# Fitting a nanobody to a DUF6883 domain

A lysine reaches out from a beta strand of the target, a DUF6883 domain-containing protein from Cyanobacteriota, toward two loops of a 114-residue nanobody. Around it lie more lysines, tyrosines, aliphatic side chains and an acidic edge. All structures and outcomes here are computer predictions, not measurements.

Target sequence: MKIPEDAIIPDPKLTQYLLILKQRNDKSKYLAQGGFYLENWQDLKTAIQNFIKENEAKEDITDEYGTYYKVIGELEGVNYCKLLVVTIWLKRAIDSQFYFVTLKPYRE

Starting nanobody: QVQLVESGGGLVQVGGSLRLSCVVSGSDVDFDNIGWYRQAPGKRREMVADIIADDLIRYAGSVKGRFTISRDNAKKTSYLQMNNVKPEDTGVYYCRLLDDNTYWGQGTQVTVSS

Predicted structure:
């Protein structure tokens, strides 16, 4: 199955989390290898939306808040570099809406 | 190479307190998504508490107000403070890390006695 196209990627996940340099658990340096920066955060949103259209989701764990799904594949950078990533999504129990949780480098 | 090691389990009296620790080791570990699950005999593993992404803490309804999850990012350690424990809290407590893969520890036994 695939993550639905109407899945929610909240803007703060991009502008206040993924693309912000952090001392620990930083994602911004990896995303920069694909040409993603805070200045073009909307390009990252588009890239994630395309990524879930092209890759299958795998159900992971279910809890009282919902079901987690993982999508593993190549995220295409604005510089055409391919970044191997896992994106994690929560299908919320309350309304069955899919929400973006996080993105991480995927190590084979 | 990612390893999760729980500690702090044991015997505790009803109404008592216990603090569990989970130390995560491994290179390039993303510690943003760490949580605690438990499994009683004959039951499925259930979520107890977790921190998802950098900013959201969730609790199972059965432990809310009694248990507190926290973490020390520098030590890559998560803590579960268990207060006012009840017999239904008995089980094996596992920490879980959501990184590139889902990683589980081997568990630590908590037994609540009356």
């Amino acid at each position: 199955m695939k993550i639905p196209e109407d899945a929610i990627i909240p803007d703060p996940k991009l502008t206040q989390y993924l693309l912000i340099l952090k001392q620990r658990n930083d994602k911004s340096k990896y995303l920069a290898q694909g040409g993603f920066y805070l200045e073009n955060w909307q390009d990252l949103k588009t890239a994630i939306q395309n990524f879930i259209k092209e890759n299958e989701a795998k159900e992971d764990i279910t809890d009282e808040y919902g079901t987690y799904y993982k999508v593993i594949g190549e995220l295409e950078g604005v510089n055409y570099c391919k970044l191997l990533v896992v994106t994690i999504w929560l299908k919320r129990a309350i309304d069955s809406q899919f929400y973006f949780v996080t993105l991480k480098p995927y190590r084979e | 190479q990612v390893q999760l090691v729980e500690s702090g389990g044991g015997l505790v009296q009803v109404g008592g307190s216990l603090r569990l620790s989970c130390v995560v080791s491994g290179s390039d570990v993303d510690f943003d998504n760490i949580g605690w699950y438990r499994q009683a005999p004959g039951k499925r593993r259930e979520m107890v508490a977790d921190i998802i992404a950098d900013d959201l803490i969730r609790y199972a309804g059965s432990v809310k107000g009694r248990f507190t999850i926290s973490r020390d990012n520098a030590k890559k350690t998560s803590y579960l403070q268990m207060n006012n424990v009840k017999p239904e809290d008995t089980g094996v407590y596992y920490c879980r890390l959501l990184d590139d893969n889902t990683y589980w520890g081997q568990g630590t036994q908590v037994t609540v006695s009356s």

Numbering is sequential along each chain, with no antibody scheme. Every swap is in the nanobody, and each variant is built on and compared with the incumbent, the best design so far.

## 1. p.Ala53Asn + p.Leu98Met + p.Asp100Val

Ala53 in CDR2 grazes target Lys13, Tyr17 and Val101. In CDR3, Leu98's backbone hydrogen-bonds to target Lys104, while Asp100 meets target Tyr106 and pairs with Arg107. Is predicted binding lower or higher after these swaps?

Higher, and all three carry forward. Asn53 packs on target Tyr17 and bonds to Val101's backbone, Met98 lies against target Tyr68 and Ile88, and Val100 against target Val86 and Tyr106. Added nonpolar packing may outweigh the lost salt bridge, though no swap is isolated.

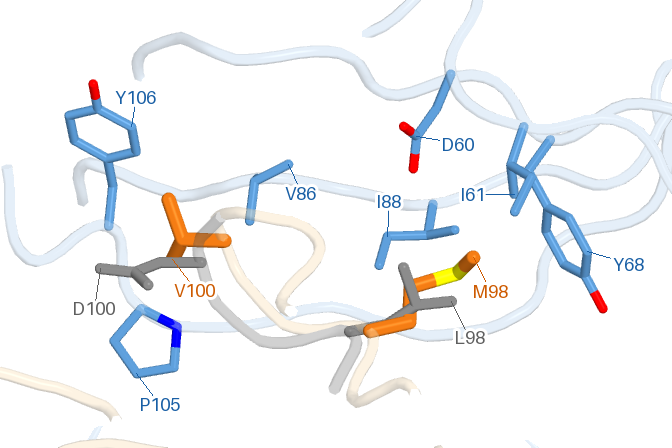
The p.Leu98Met + p.Asp100Val swaps, old side chains gray and new ones orange, with target residues including Tyr68, Val86, Ile88 and Tyr106 in blue. Each close-up shows one of several predicted models, with close polar atoms joined by dashes; only those that persist from model to model count as bonds in the text.

## 2. p.Asn33Phe

Asn33 in CDR1 only brushes target Val101, Thr102 and Lys104. Does phenylalanine give the target a stronger predicted partner?

No, a far weaker one. No reliable complex emerges, leaving no contacts to explain why.

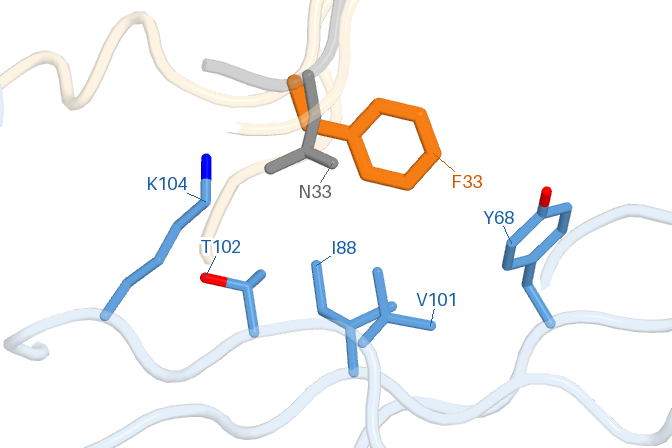
The p.Asn33Phe swap with target Tyr68, Ile88 and Val101.

## 3. p.Asp54Glu + p.Leu56Glu + p.Asn101Asp

In CDR2, Asp54 pairs with target Lys22 and Leu56 has no steady partner; Asn101 in CDR3 skims target Lys70. What is the net effect on computed binding?

A gain, making this the incumbent. Glu54 rests on target Tyr17, Glu56 and Asp101 lightly touch target Lys13 and Lys70 respectively, and nanobody Asp32 takes over the Lys22 salt bridge. Extra negative charge plausibly suits this lysine-rich surface.

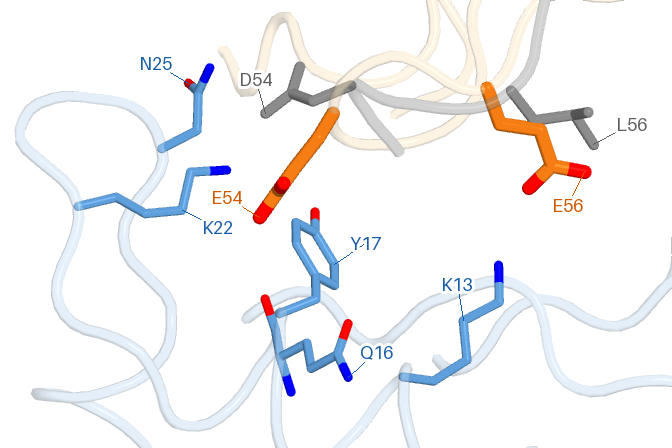
The p.Asp54Glu + p.Leu56Glu swaps with target Lys13, Tyr17 and Lys22.

## 4. p.Glu54His + p.Arg58Tyr + p.Tyr59Arg

Glu54 rests on target Tyr17. Further along CDR2, Arg58 engages target Asp63, Tyr65 and Tyr68, and Tyr59's backbone bonds to that same Tyr65. How would this variant fare in the model?

Far worse than the incumbent, without a dependable pose. Losing arginine's long, hydrogen-bonding side chain may hurt, but any of the swaps could be responsible.

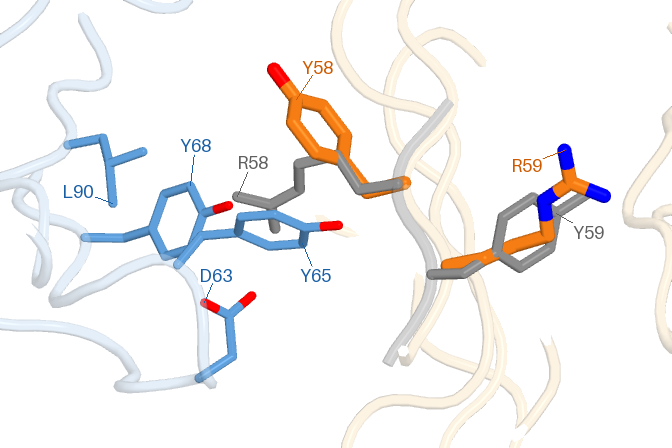
The p.Arg58Tyr + p.Tyr59Arg swaps with target Asp63, Tyr65 and Tyr68.

## 5. p.Val29Ala + p.Phe31Ile + p.Thr102Leu

In CDR1, Val29 grazes target Asn25 and Phe31's backbone bonds to it. Thr102 in CDR3 hydrogen-bonds to target Asp60 and Lys70. Is this a stronger or weaker predicted binder?

Much weaker, and its placement is uncertain. Leucine lacks the hydroxyl that suits those charged partners, and the smaller CDR1 residues may also unsettle their loop.

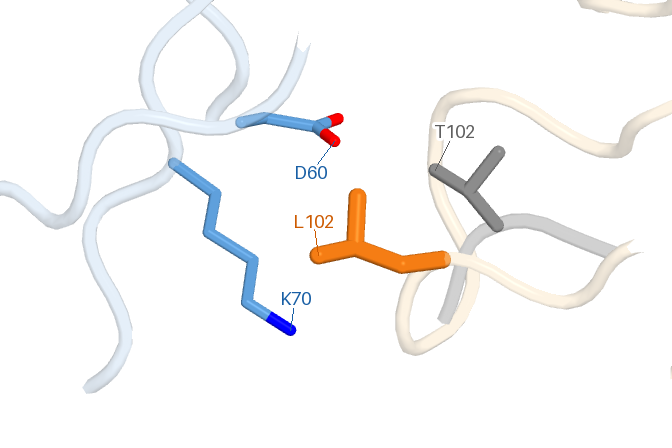
The p.Thr102Leu swap with target Asp60 and Lys70.

## 6. p.Asp28Tyr + p.Met98Ile + p.Asp101Tyr

Asp28 in CDR1 and Asp101 in CDR3 lightly touch target Arg107 and Lys70 respectively, while Met98 packs on target Ile61, Tyr68 and Ile88. Does computed binding rise or fall?

It falls sharply, and no trustworthy pose remains. Branched isoleucine may fit worse than methionine, or removing acids may weaken attraction to the target's basic residues.

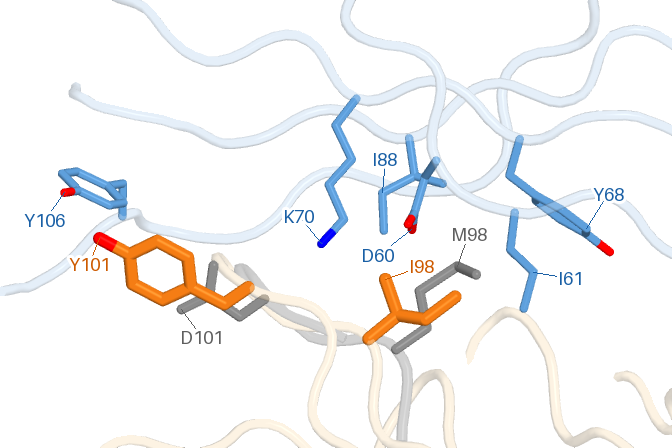
The p.Met98Ile + p.Asp101Tyr swaps with target Ile61, Tyr68, Lys70 and Ile88.

## 7. p.Asp32Tyr

Asp32 in CDR1 hydrogen-bonds to target Tyr17 and Asn25 and pairs with Lys22 and Lys27. Does tyrosine make a stronger partner in the prediction?

No, a much weaker one that the model cannot place reliably. A large neutral ring probably cannot replace a compact acid in this polar cluster.

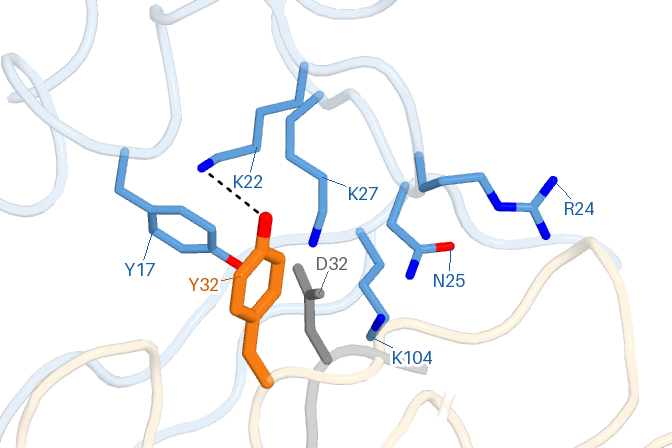
The p.Asp32Tyr swap with target Tyr17, Lys22, Asn25 and Lys27.

## 8. p.Met98Phe

Met98 lies against target Ile61, Tyr68 and Ile88. What does an aromatic ring here do to predicted binding?

It brings a large loss, with no convincing complex. Both residues are hydrophobic, so shape is the likely issue: methionine can bend where a ring cannot.

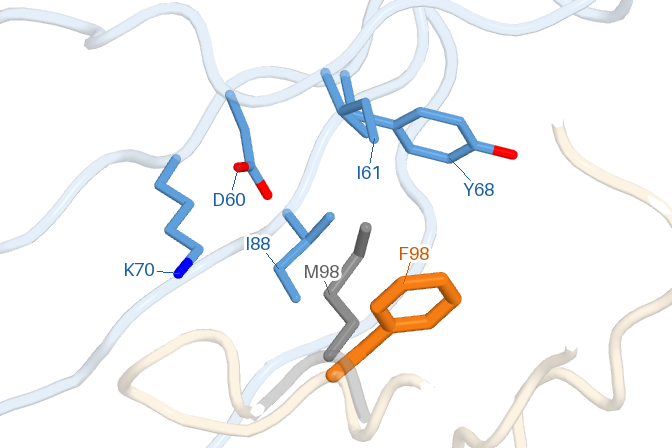
The p.Met98Phe swap with target Ile61, Tyr68 and Ile88.

## 9. p.Asn53Asp

Asn53 packs on target Tyr17 and hydrogen-bonds to target Thr102 and the Val101 backbone. How is aspartate expected to fare?

Worse than the incumbent. Asp53 keeps the packing and gains a salt bridge with target Lys13, but loses those hydrogen bonds. Perhaps a charge is costly to bury here, even with a lysine nearby.

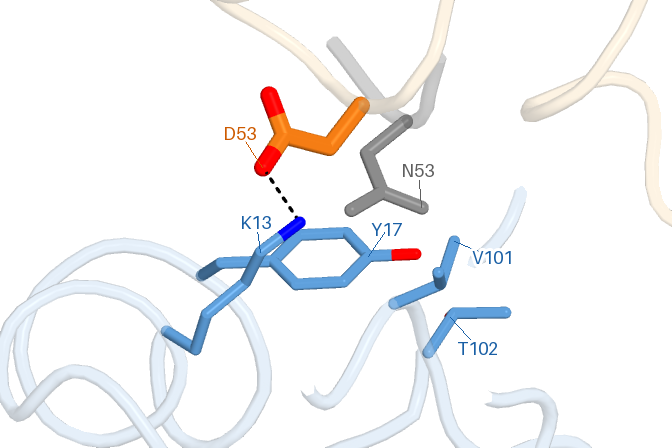
The p.Asn53Asp swap with target Lys13, Tyr17, Val101 and Thr102.

## 10. p.Asn33Phe

Asn33 still only brushes target Val101, Thr102 and Lys104, but the incumbent now includes variant 3's swaps. Is the phenylalanine version a stronger or weaker predicted binder?

Stronger, and it becomes the incumbent. Phe33 packs on target Tyr68, Ile88 and Val101, and the backbones of nanobody Asp30 and Asp32 gain bonds to target Lys104. Filling this hydrophobic patch apparently outweighs lost polar contacts, including nanobody Arg58's salt bridge. The same swap fares badly in variant 2, so its benefit seems to depend on the background, for reasons the contacts leave open.

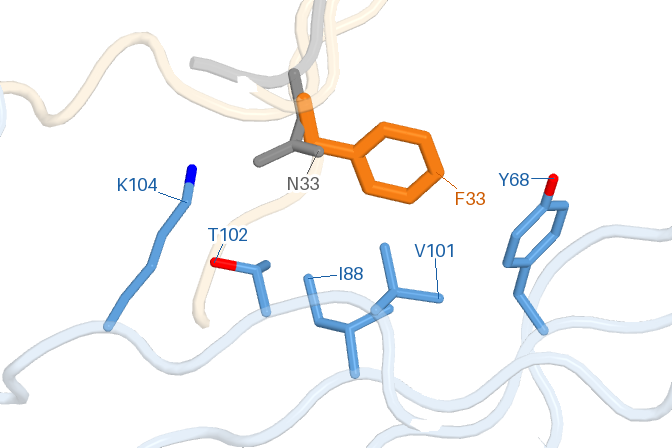
The p.Asn33Phe swap with target Tyr68, Ile88, Val101 and Lys104.

## 11. p.Asp32Glu

Asp32 contacts target Tyr17 and Asn25, pairs with Lys22 and Lys27, and bonds to Lys104 through its backbone. Is modelled binding lower or higher with a longer acid?

Far lower. Glu32 trades target Lys22 for Lys104 as a salt-bridge partner, and the backbone bonds from nanobody positions 30 and 32 to that Lys104 disappear. The extra methylene probably displaces the loop.

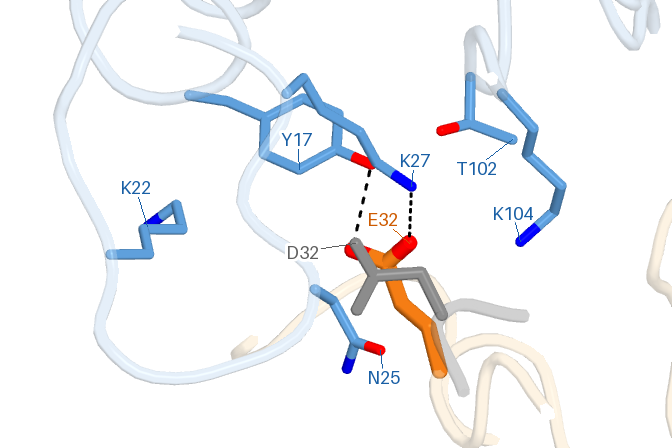
The p.Asp32Glu swap with target Tyr17, Lys22, Lys27 and Lys104.

## 12. p.Asp30Val

Asp30 in CDR1 packs on target Asn25 and Lys104 and pairs with Lys27 and Lys104. Does valine give the target a stronger predicted partner?

No, a far weaker one. Val30 keeps the packing and a backbone bond but cannot form salt bridges, and nanobody Asp32 loses its pairing with target Lys22. Charge appears to be what matters here.

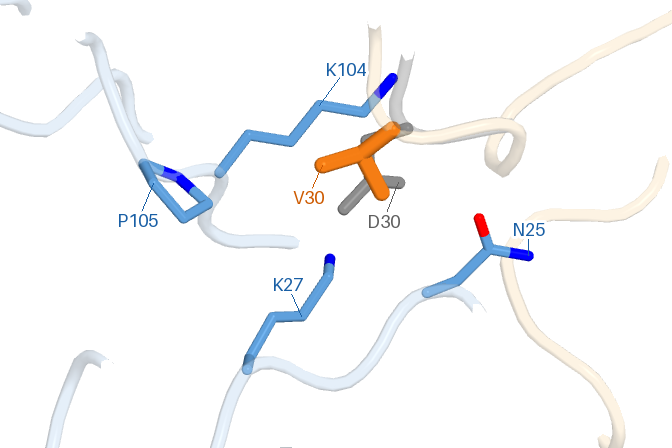
The p.Asp30Val swap with target Asn25, Lys27 and Lys104.

## 13. p.Phe33Ile + p.Asn53Phe + p.Val100Phe

Phe33 covers target Tyr68, Ile88 and Val101, Asn53 meets target Tyr17, and Val100 sits against target Val86 and Tyr106. What is the net effect on computed binding?

A large loss, with no credible pose. Isoleucine may underfill its patch while the new rings crowd theirs, but these effects cannot be separated.

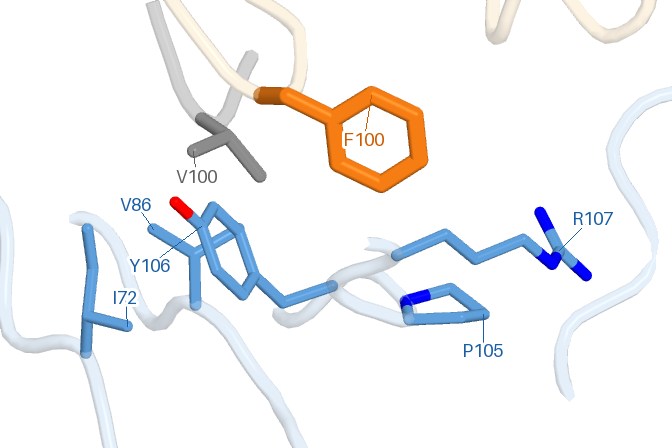
The p.Val100Phe swap with target Ile72, Val86 and Tyr106.

## 14. p.Phe31Ile + p.Ile52Leu + p.Asp101Glu

Phe31's backbone bonds to target Asn25, Ile52 in CDR2 packs on target Val101, and Asp101 skims target Lys70. How would this variant fare in the model?

Far worse than the incumbent. Glu101 gains a backbone bond to target Lys70, but Ile31 and Leu52 barely reach their partners, and nanobody Asp30 loses packing and backbone bonding with target Lys104. As in variant 5, replacing Phe31 may distort CDR1, though neither variant isolates it.

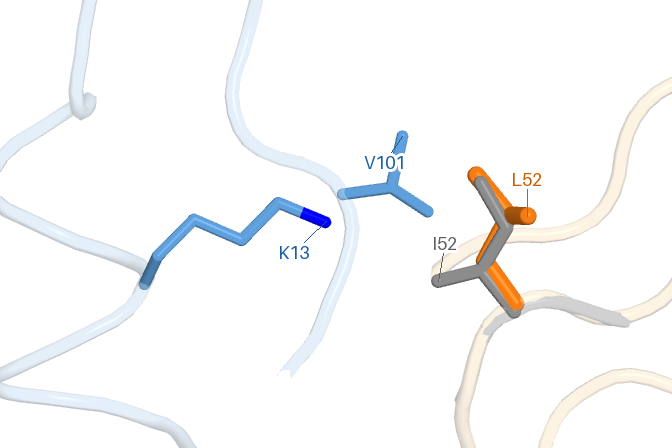
The p.Ile52Leu swap with target Lys13 and Val101.

## 15. p.Phe33Pro + p.Asn53Leu + p.Glu56Leu

Phe33 occupies the target's Tyr68, Ile88 and Val101 patch, Asn53 meets target Tyr17, and Glu56 now pairs with target Lys13. Is this a stronger or weaker predicted binder?

Much weaker. Leu53 packs on target Lys13 and Tyr17, but Pro33 misses target Val101, Leu56 has no lasting contact, and CDR1 loses bonds to target Tyr17 and Asn25. Proline's constrained backbone and the lost charge may both contribute.

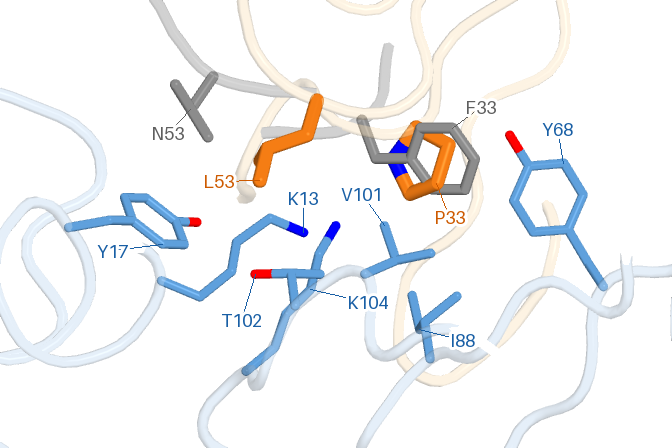
The p.Phe33Pro + p.Asn53Leu swaps with target Lys13, Tyr17, Tyr68, Ile88 and Val101.

## 16. p.Asp99Tyr

Asp99 in CDR3 pairs with target Lys104, and its backbone bonds to target Lys70. Is predicted binding lower or higher with tyrosine?

Neither; it is essentially unchanged, and the incumbent stays. Tyr99 keeps the backbone bond, packs on target Val86 and Lys104, and bonds to Pro105's backbone. These gains seem to offset the loss of its own and nanobody Asp30's salt bridges to target Lys104.

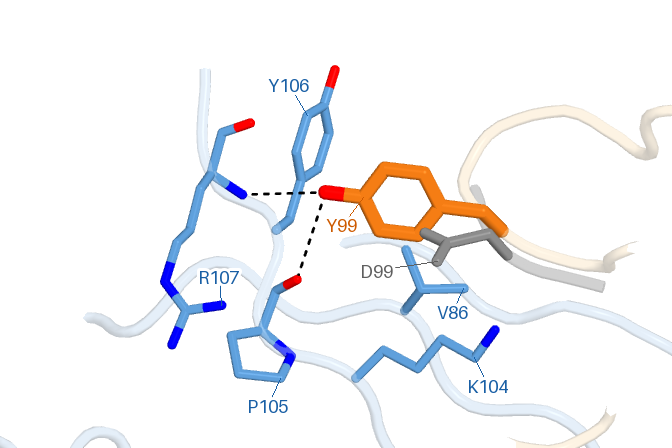
The p.Asp99Tyr swap with target Val86, Lys104 and Pro105.

## What this target wants

The best design is variant 10, which also carries the swaps of variants 1 and 3. It is predicted to bind far better than the start, with a confidently modelled interface.

Final nanobody: QVQLVESGGGLVQVGGSLRLSCVVSGSDVDFDFIGWYRQAPGKRREMVADIINEDEIRYAGSVKGRFTISRDNAKKTSYLQMNNVKPEDTGVYYCRLMDVDTYWGQGTQVTVSS

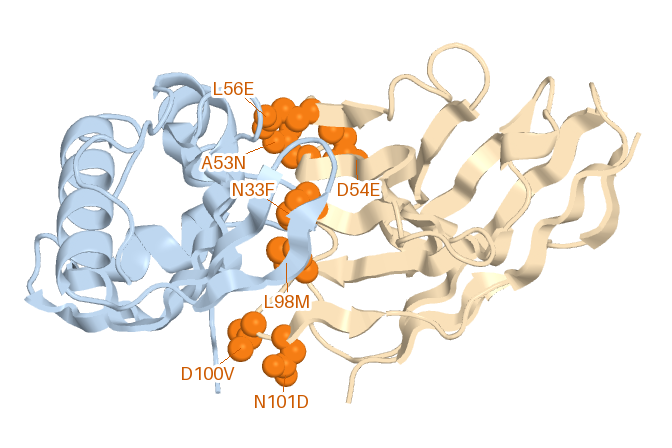
The final complex, with the target pale blue, the nanobody pale orange and side chains that differ from the start as orange spheres.

The predictions favor a hydrophobic center flanked by acids. Nanobody Phe33 and flexible Met98 cover the patch around target Tyr68 and Ile88, with Ile52 on target Val101 and Val100 on target Val86 and Tyr106. Nanobody Asp30 and Asp32 face target Lys22, Lys27 and Lys104; position 30 appears to need the charge, and position 32 aspartate's short reach too.

Neutral Asn53 is preferred to aspartate, while position 99 accepts aspartate or tyrosine. Nanobody Phe31, Arg58, Thr102 and the acids at 54, 56 and 101 look worth keeping, though they are tested only in combination. The predictions argue against a ring at 98, a larger residue at 32 or valine at 30, and against assuming that a swap behaves alike in every background.